Engineer: A tryptophan in a loop marks this site on RC0915, an uncharacterized protein from Rickettsia conorii.

The target sequence: MSVQNICSTKAYDMLISNDNAFLVDVRTREEWQQVGIPHLDNKNKVIFLSWQLNKDFEDNFLSIVNDKIHAIIFFLCRSGYRSFIAANFITNIGYKNCYNISDGFEGNNQDKGWKQNNLPWQF

The starting minibinder, 69 residues long: QITIKDAFLNMKNTLKEKFGLSDKLAKAIVKIYMLNGGDLEDAKKKILADFSNTTEEQLDKAFDELDRI

The predicted pose of the binder on its target:
């Protein structure tokens, strides 16, 4: 099984149109506080779970998402690399609908990302 | 277009460029980072044993840098 890459604008459209879609932000607490966070009207769809050598990542993810193994899950980090690793990790434990937001919150060499695409975000 | 190989290479090259790490050391650190679990202290001890010129502080700085990619 492989993770699908998707741009932030398409991921956003899917997040607001599917009750079974969730966003996992794997950035650090410092980044959440200093750079800002993605915003969705339904705040329950946004999960903040840092990758940051978090040995409890799997257990914490499972405690939040539980047995929703068919949920559509979008992983977000700064530039798309940490979130790909997290998406791949969760795919390997049995979640079949994981997506990597490959342009990230702040973009990369290829694309602008969540903030520069003017998707909703806040401090 | 991001693959597991791309993520590995991006992280490895970041460590080599920022800290001047050898290819072998950078690979070892990124592998631990990508596993994100198990016994981190045991993994760090193994790196410190295999790489005599490396300190725990240097490893912690490397992991901190990966946390900002």
């Amino acid at each position: 099984m492989s993770v699908q890459n998707i741009c932030s604008t398409k991921a956003y459209d899917m997040l607001i149109s599917n009750d079974n879609a969730f966003l996992v932000d794997v950035r650090t607490r410092e980044e959440w506080q200093q750079v800002g966070i993605p915003h969705l009207d339904n705040k329950n769809k946004v999960i903040f779970l840092s990758w940051q050598l978090n040995k409890d990542f799997e257990d914490n993810f499972l405690s939040i998402v539980n047995d929703k193994i068919h949920a559509i899950i979008f992983f977000l980090c700064r530039s798309g690399y940490r979130s790909f690793i997290a998406a791949n990790f969760i795919t390997n434990i049995g979640y079949k609908n994981c997506y990597n937001i490959s342009d990230g919150f702040e973009g990369n060499n290829q694309d602008k990302g969540w903030k520069q695409n003017n998707l909703p975000w806040q401090f | 277009q991001i693959t597991i190989k791309d993520a590995f290479l991006n992280m490895k090259n970041t460590l080599k460029e920022k800290f001047g790490l050898s290819d072998k050391l950078a690979k070892a650190i990124v592998k631990i980072y990508m596993l994100n679990g198990g016994d981190l202290e045991d993994a760090k001890k193994k790196i410190l044993a295999d790489f005599s010129n490396t300190t725990e502080e240097q490893l912690d700085k490397a992991f901190d840098e990966l946390d900002r990619i």

Analyst: Every structure and outcome here is computed, and none is backed by experiment.

Engineer: The first step is M34->W, N36->G and R68->W. Binder M34 rests on target I85, N36 hydrogen-bonds to the backbone of target W51 and N54, and R68's backbone bonds to target R78. Would this bind better or worse?

Analyst: Far worse, the prediction says. Both tryptophans keep the old contacts, but G36 only grazes the target. Losing the asparagine's bonds is a plausible cause, though no mutation is isolated.

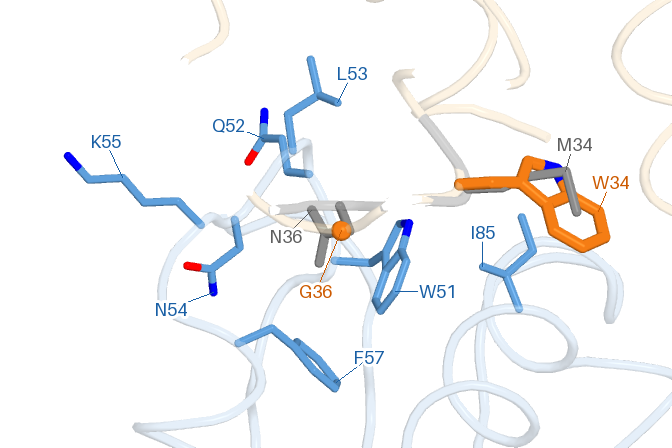
N36->G and M34->W near target W51, N54 and I85, with old side chains gray, new ones orange and target residues blue. The close-ups each come from a single predicted structure, whose polar contacts are dashed; the description keeps to bonds found in a majority of the models.

Engineer: Does N36->M with R68->Y, at those same contacts, gain or lose affinity?

Analyst: It loses a great deal of predicted affinity. Y68 adds contact with target T28 and E31. M36 still lies against target W51, L53 and N54, but lacks the hydrogen bonds, which packing may not replace.

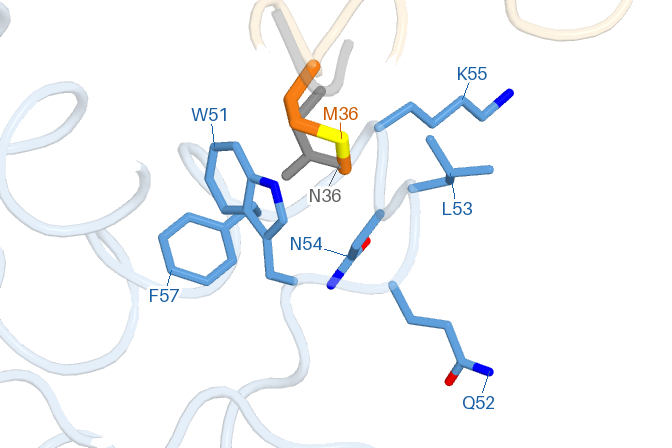
N36->M beside target W51, L53 and N54.

Engineer: Binder D39, in a loop, has no steady target contact. How does D39->S compare?

Analyst: It is predicted to bind better and becomes the baseline. S39 merely brushes target N54, and binder I69 gains a backbone bond to target S79. These small shifts don't clearly explain the gain.

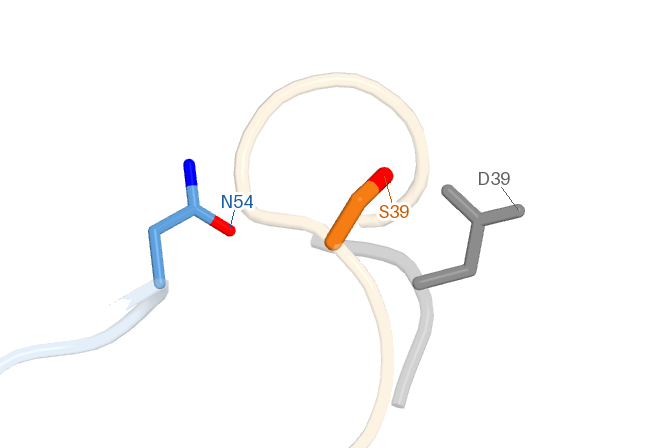
D39->S near target N54, with the old binder laid onto the new pose.

Engineer: Next come Q1->D, M11->F and L40->R. Q1 touches target N5, M11 meets target Y81, R82 and I85, and L40 sits on target L53. Would ordering this give me a better binder?

Analyst: No, a far worse one is expected. D1 and F11 keep their partners, but R40 leaves L53 and binder Y33 loses target W51. The bulkier F11 might displace the binder, but the causes can't be separated.

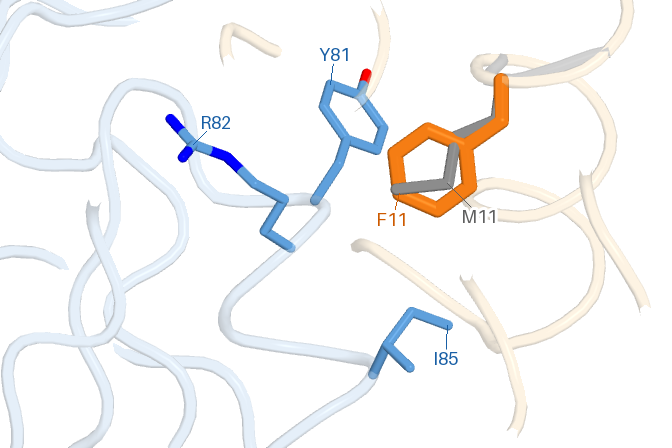
M11->F among target Y81, R82 and I85.

Engineer: Binder N10, in helix 1, leans on target Y81. Is N10->H likely to strengthen binding?

Analyst: No, it is predicted to be neutral, so the baseline stays. H10 also leans on Y81, apparently doing the same job. Binder N36 loses its bond to target W51 without evident cost.

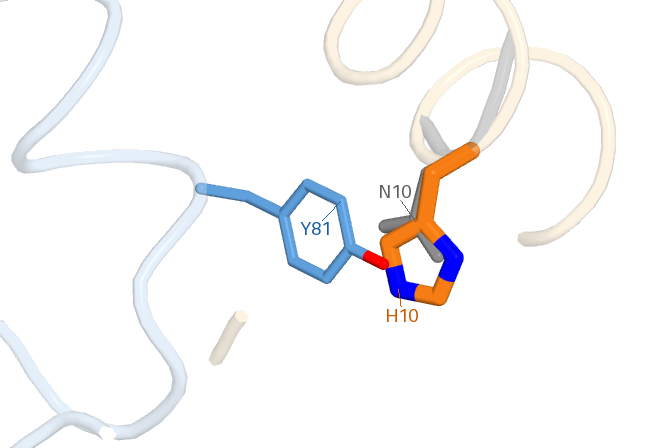
N10->H beside target Y81.

Engineer: Take I2->W, M34->V and L66->I. I2 nestles against target G80, Y81, F84 and S102, its backbone bonded to N5. M34 touches target I85, and L66 skims target R82. Better or worse?

Analyst: Far worse, as modelled. V34 and I66 keep similar contacts, while W2 loses N5 and S102. Its large ring may fit poorly, though the other mutations could contribute.

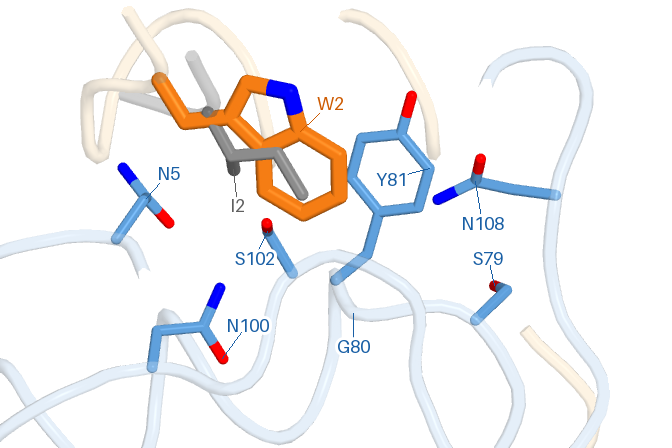
I2->W near target N5, G80, Y81 and S102.

Engineer: The binder's terminal I69 lies against target Y81. Does I69->E gain or lose affinity?

Analyst: Predicted affinity falls sharply. E69 keeps the backbone bond to target S79 but leaves Y81, suggesting that this ring wants a nonpolar neighbor.

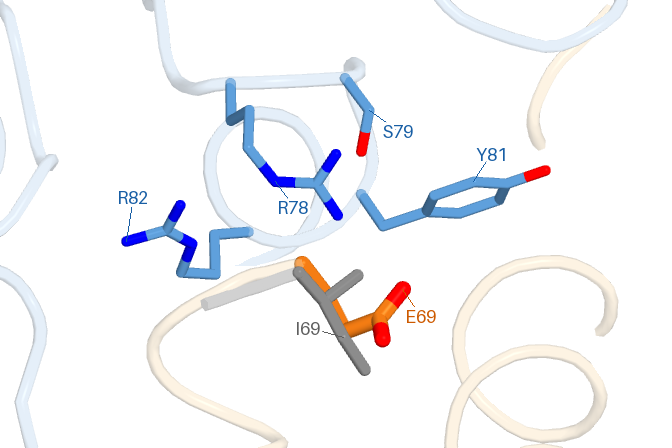
I69->E near target S79, Y81 and R82.

Engineer: How does the binder compare after T3->R, Y33->E and N36->L? T3 grazes target F84, while Y33 and N36 both touch and hydrogen-bond to target W51.

Analyst: It is predicted to bind far worse. R3 stays peripheral, E33 hardly reaches W51, and L36 meets target W51 and F89 without bonding. A looser hold on the W51 loop is the likely shared cause.

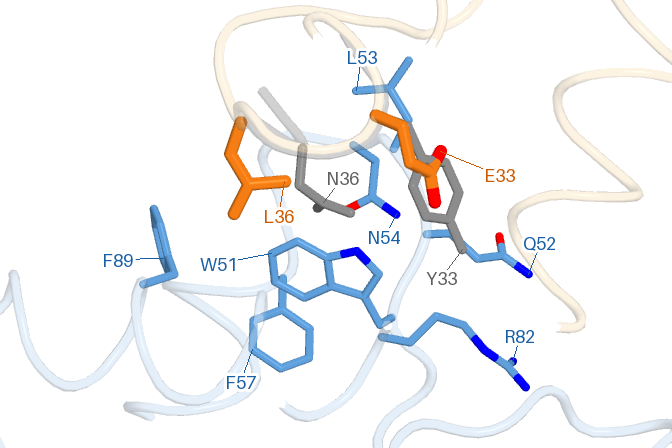
N36->L and Y33->E around target W51, L53 and F89.

Engineer: R68, in helix 4, holds target R78 through its backbone. Would ordering R68->Q give me a better binder?

Analyst: No, an equivalent one by prediction, and it isn't kept. Q68 makes the same bond, which presumably needs no arginine side chain.

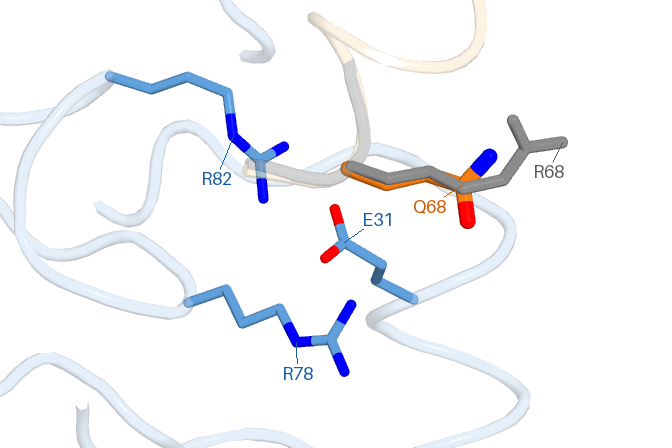
R68->Q near target E31, R78 and R82.

Engineer: Are T3->M, N36->T and R68->Y likely to strengthen binding? The old residues meet target F84, the W51 loop and R78, respectively.

Analyst: No, they are expected to weaken it greatly. T36 touches W51 without bonding, perhaps being too short. Y68 bonds to target E30, but binder D64 also nears that like charge. Either the lost bond or the repulsion could matter.

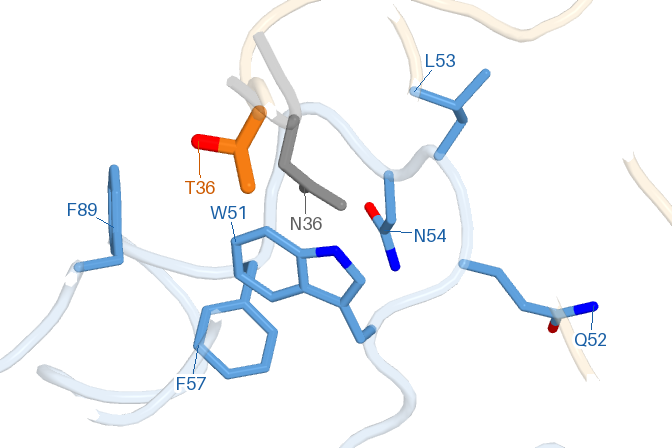
N36->T beside target W51, L53 and N54.

Engineer: Now I4->M, D67->N and I69->Q. I4 touches target F84, D67 hydrogen-bonds to target Q52, and I69 covers target Y81. Better or worse than the baseline?

Analyst: Worse, in the prediction. M4 reaches further, to target I85 and N88, but N67 loses the Q52 bond and Q69 leaves Y81. That last loss echoes I69->E and may contribute.

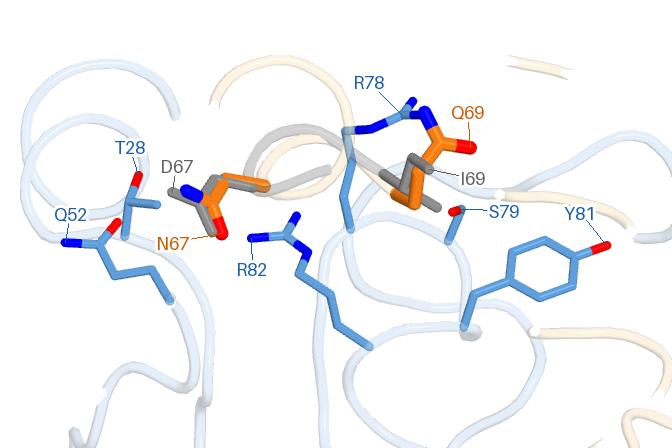
D67->N and I69->Q near target Q52, Y81 and R82.

Engineer: Do N10->H, L35->K and L40->R gain or lose affinity? N10 meets target Y81, L35 skims target F89, and L40, in helix 3, touches target L53 with a backbone bond to N54.

Analyst: They gain predicted affinity, and all three join the baseline. The partners persist, except that R40 drops the N54 bond. Trading leucines for charged residues may suit partly exposed positions, but the contacts don't explain the gain, and R40 also appears in a far worse variant.

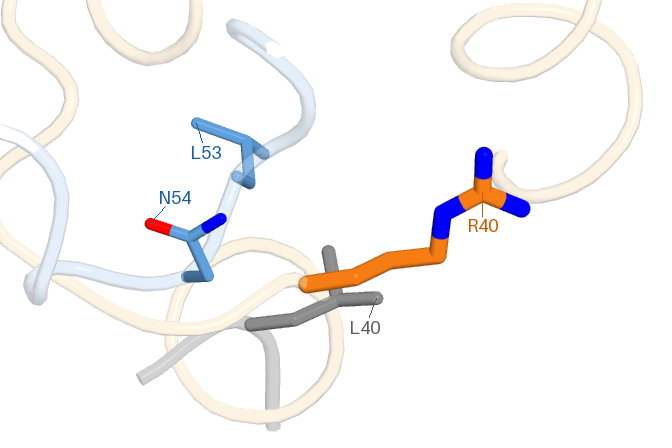
L40->R beside target L53 and N54.

Engineer: Binder N36 now touches target W51 and L53 and bonds to N54's backbone. How does N36->I alone compare?

Analyst: Its computed binding is worse. I36 finds target W51, F57 and F89, but its side chain cannot hydrogen-bond. This is the cleanest sign that a small amide suits the loop better than a hydrophobic group.

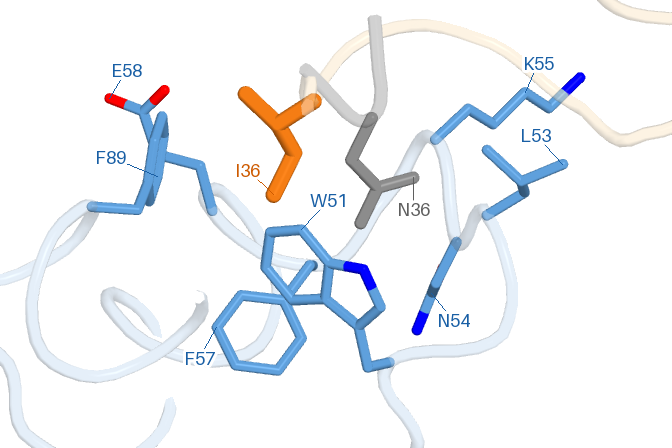
N36->I among target W51, N54, F57 and F89.

Engineer: On this baseline R68 still bonds to target R78. Would ordering R68->Q help now?

Analyst: No, the prediction is again an equivalent binder, so R68 stays. The backbone bond survives, which probably explains the indifference.

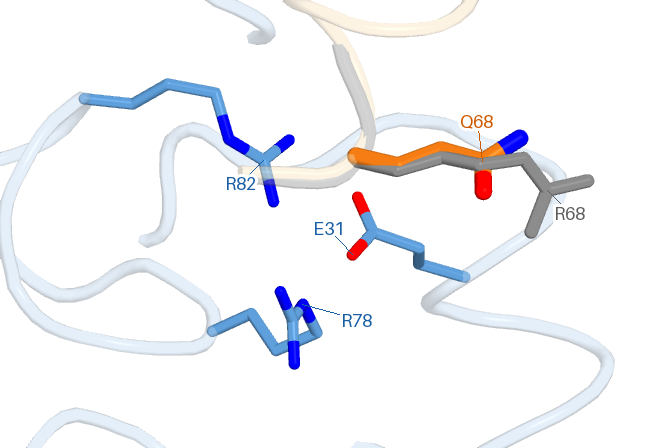
R68->Q beside target E31, R78 and R82.

Engineer: In helix 1, I4 rests on target F84 and D6 brushes target Y81. Is I4->M with D6->S likely to strengthen binding?

Analyst: Yes, the prediction improves, and both are kept. M4 spans target F84, I85 and N88, while S6 remains marginal. Methionine's longer reach may help, but it is never isolated, and the same reach doesn't rescue the variant with N67 and Q69.

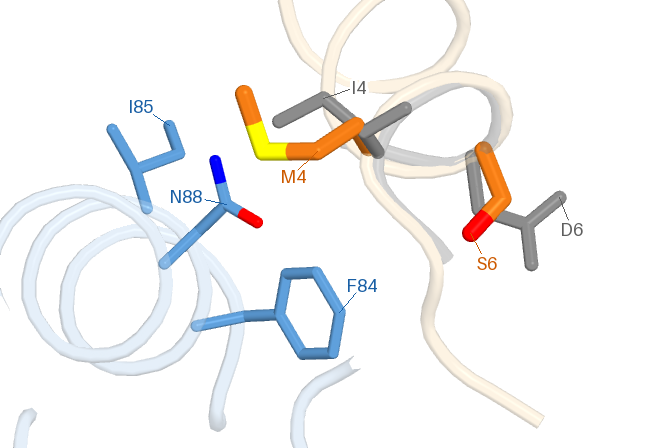
I4->M and D6->S with target F84, I85 and N88.

Engineer: Binder I2 still sits among target G80, Y81, F84 and S102. Would I2->H bind better or worse?

Analyst: Worse, as predicted. H2 keeps those neighbors and even adds bonds to the backbone of target S79 and S102, while binder Y33 loses its bond to target W51. Burying a polar ring may cost more than the new bonds repay.

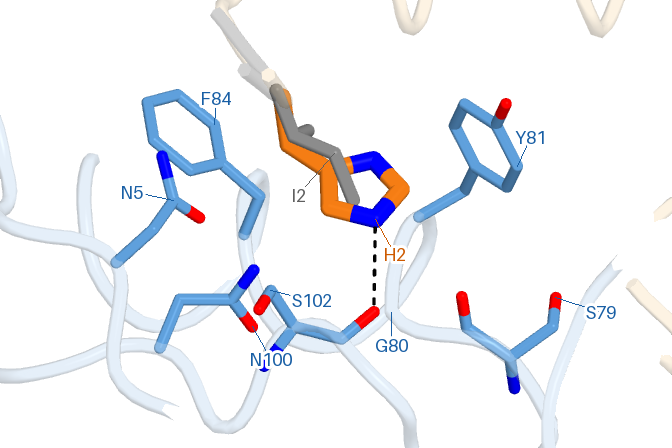
I2->H among target S79, Y81, F84 and S102.

Engineer: Which design is best overall?

Analyst: The one carrying I4->M, D6->S, N10->H, L35->K, D39->S and L40->R. It is predicted to bind far better than the start, with a confidently modelled interface.

Its sequence: QITMKSAFLHMKNTLKEKFGLSDKLAKAIVKIYMKNGGSREDAKKKILADFSNTTEEQLDKAFDELDRI

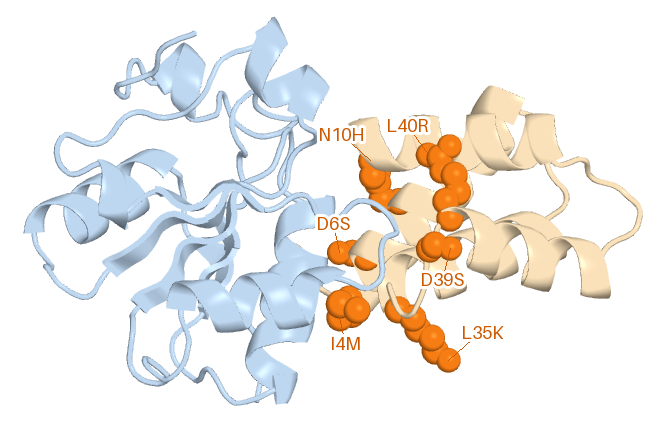
The final complex, with the target pale blue, the binder pale orange and side chains that differ from the start as orange spheres.

Engineer: What does this target want from a binder?

Analyst: The predictions favor nonpolar side chains along target Y81, F84 and I85. Isoleucine is preferred at binder positions 2 and 69, with A7, M11, M34 and M4 filling out the patch. At the target's W51 loop they favor binder N36, whose amide can bond to the backbone, alongside Y33, while R40 and F63 cover target L53 and D67 bonds to target Q52. Serine beats aspartate at binder position 39, whereas position 10 accepts asparagine or histidine, and 68 arginine or glutamine.

The single mutations argue against histidine at 2, isoleucine at 36 and glutamate at 69. Tryptophan at 2, phenylalanine at 11, glutamate at 33 and the other replacements at 36 also look unfavorable, though only on evidence from combined mutations.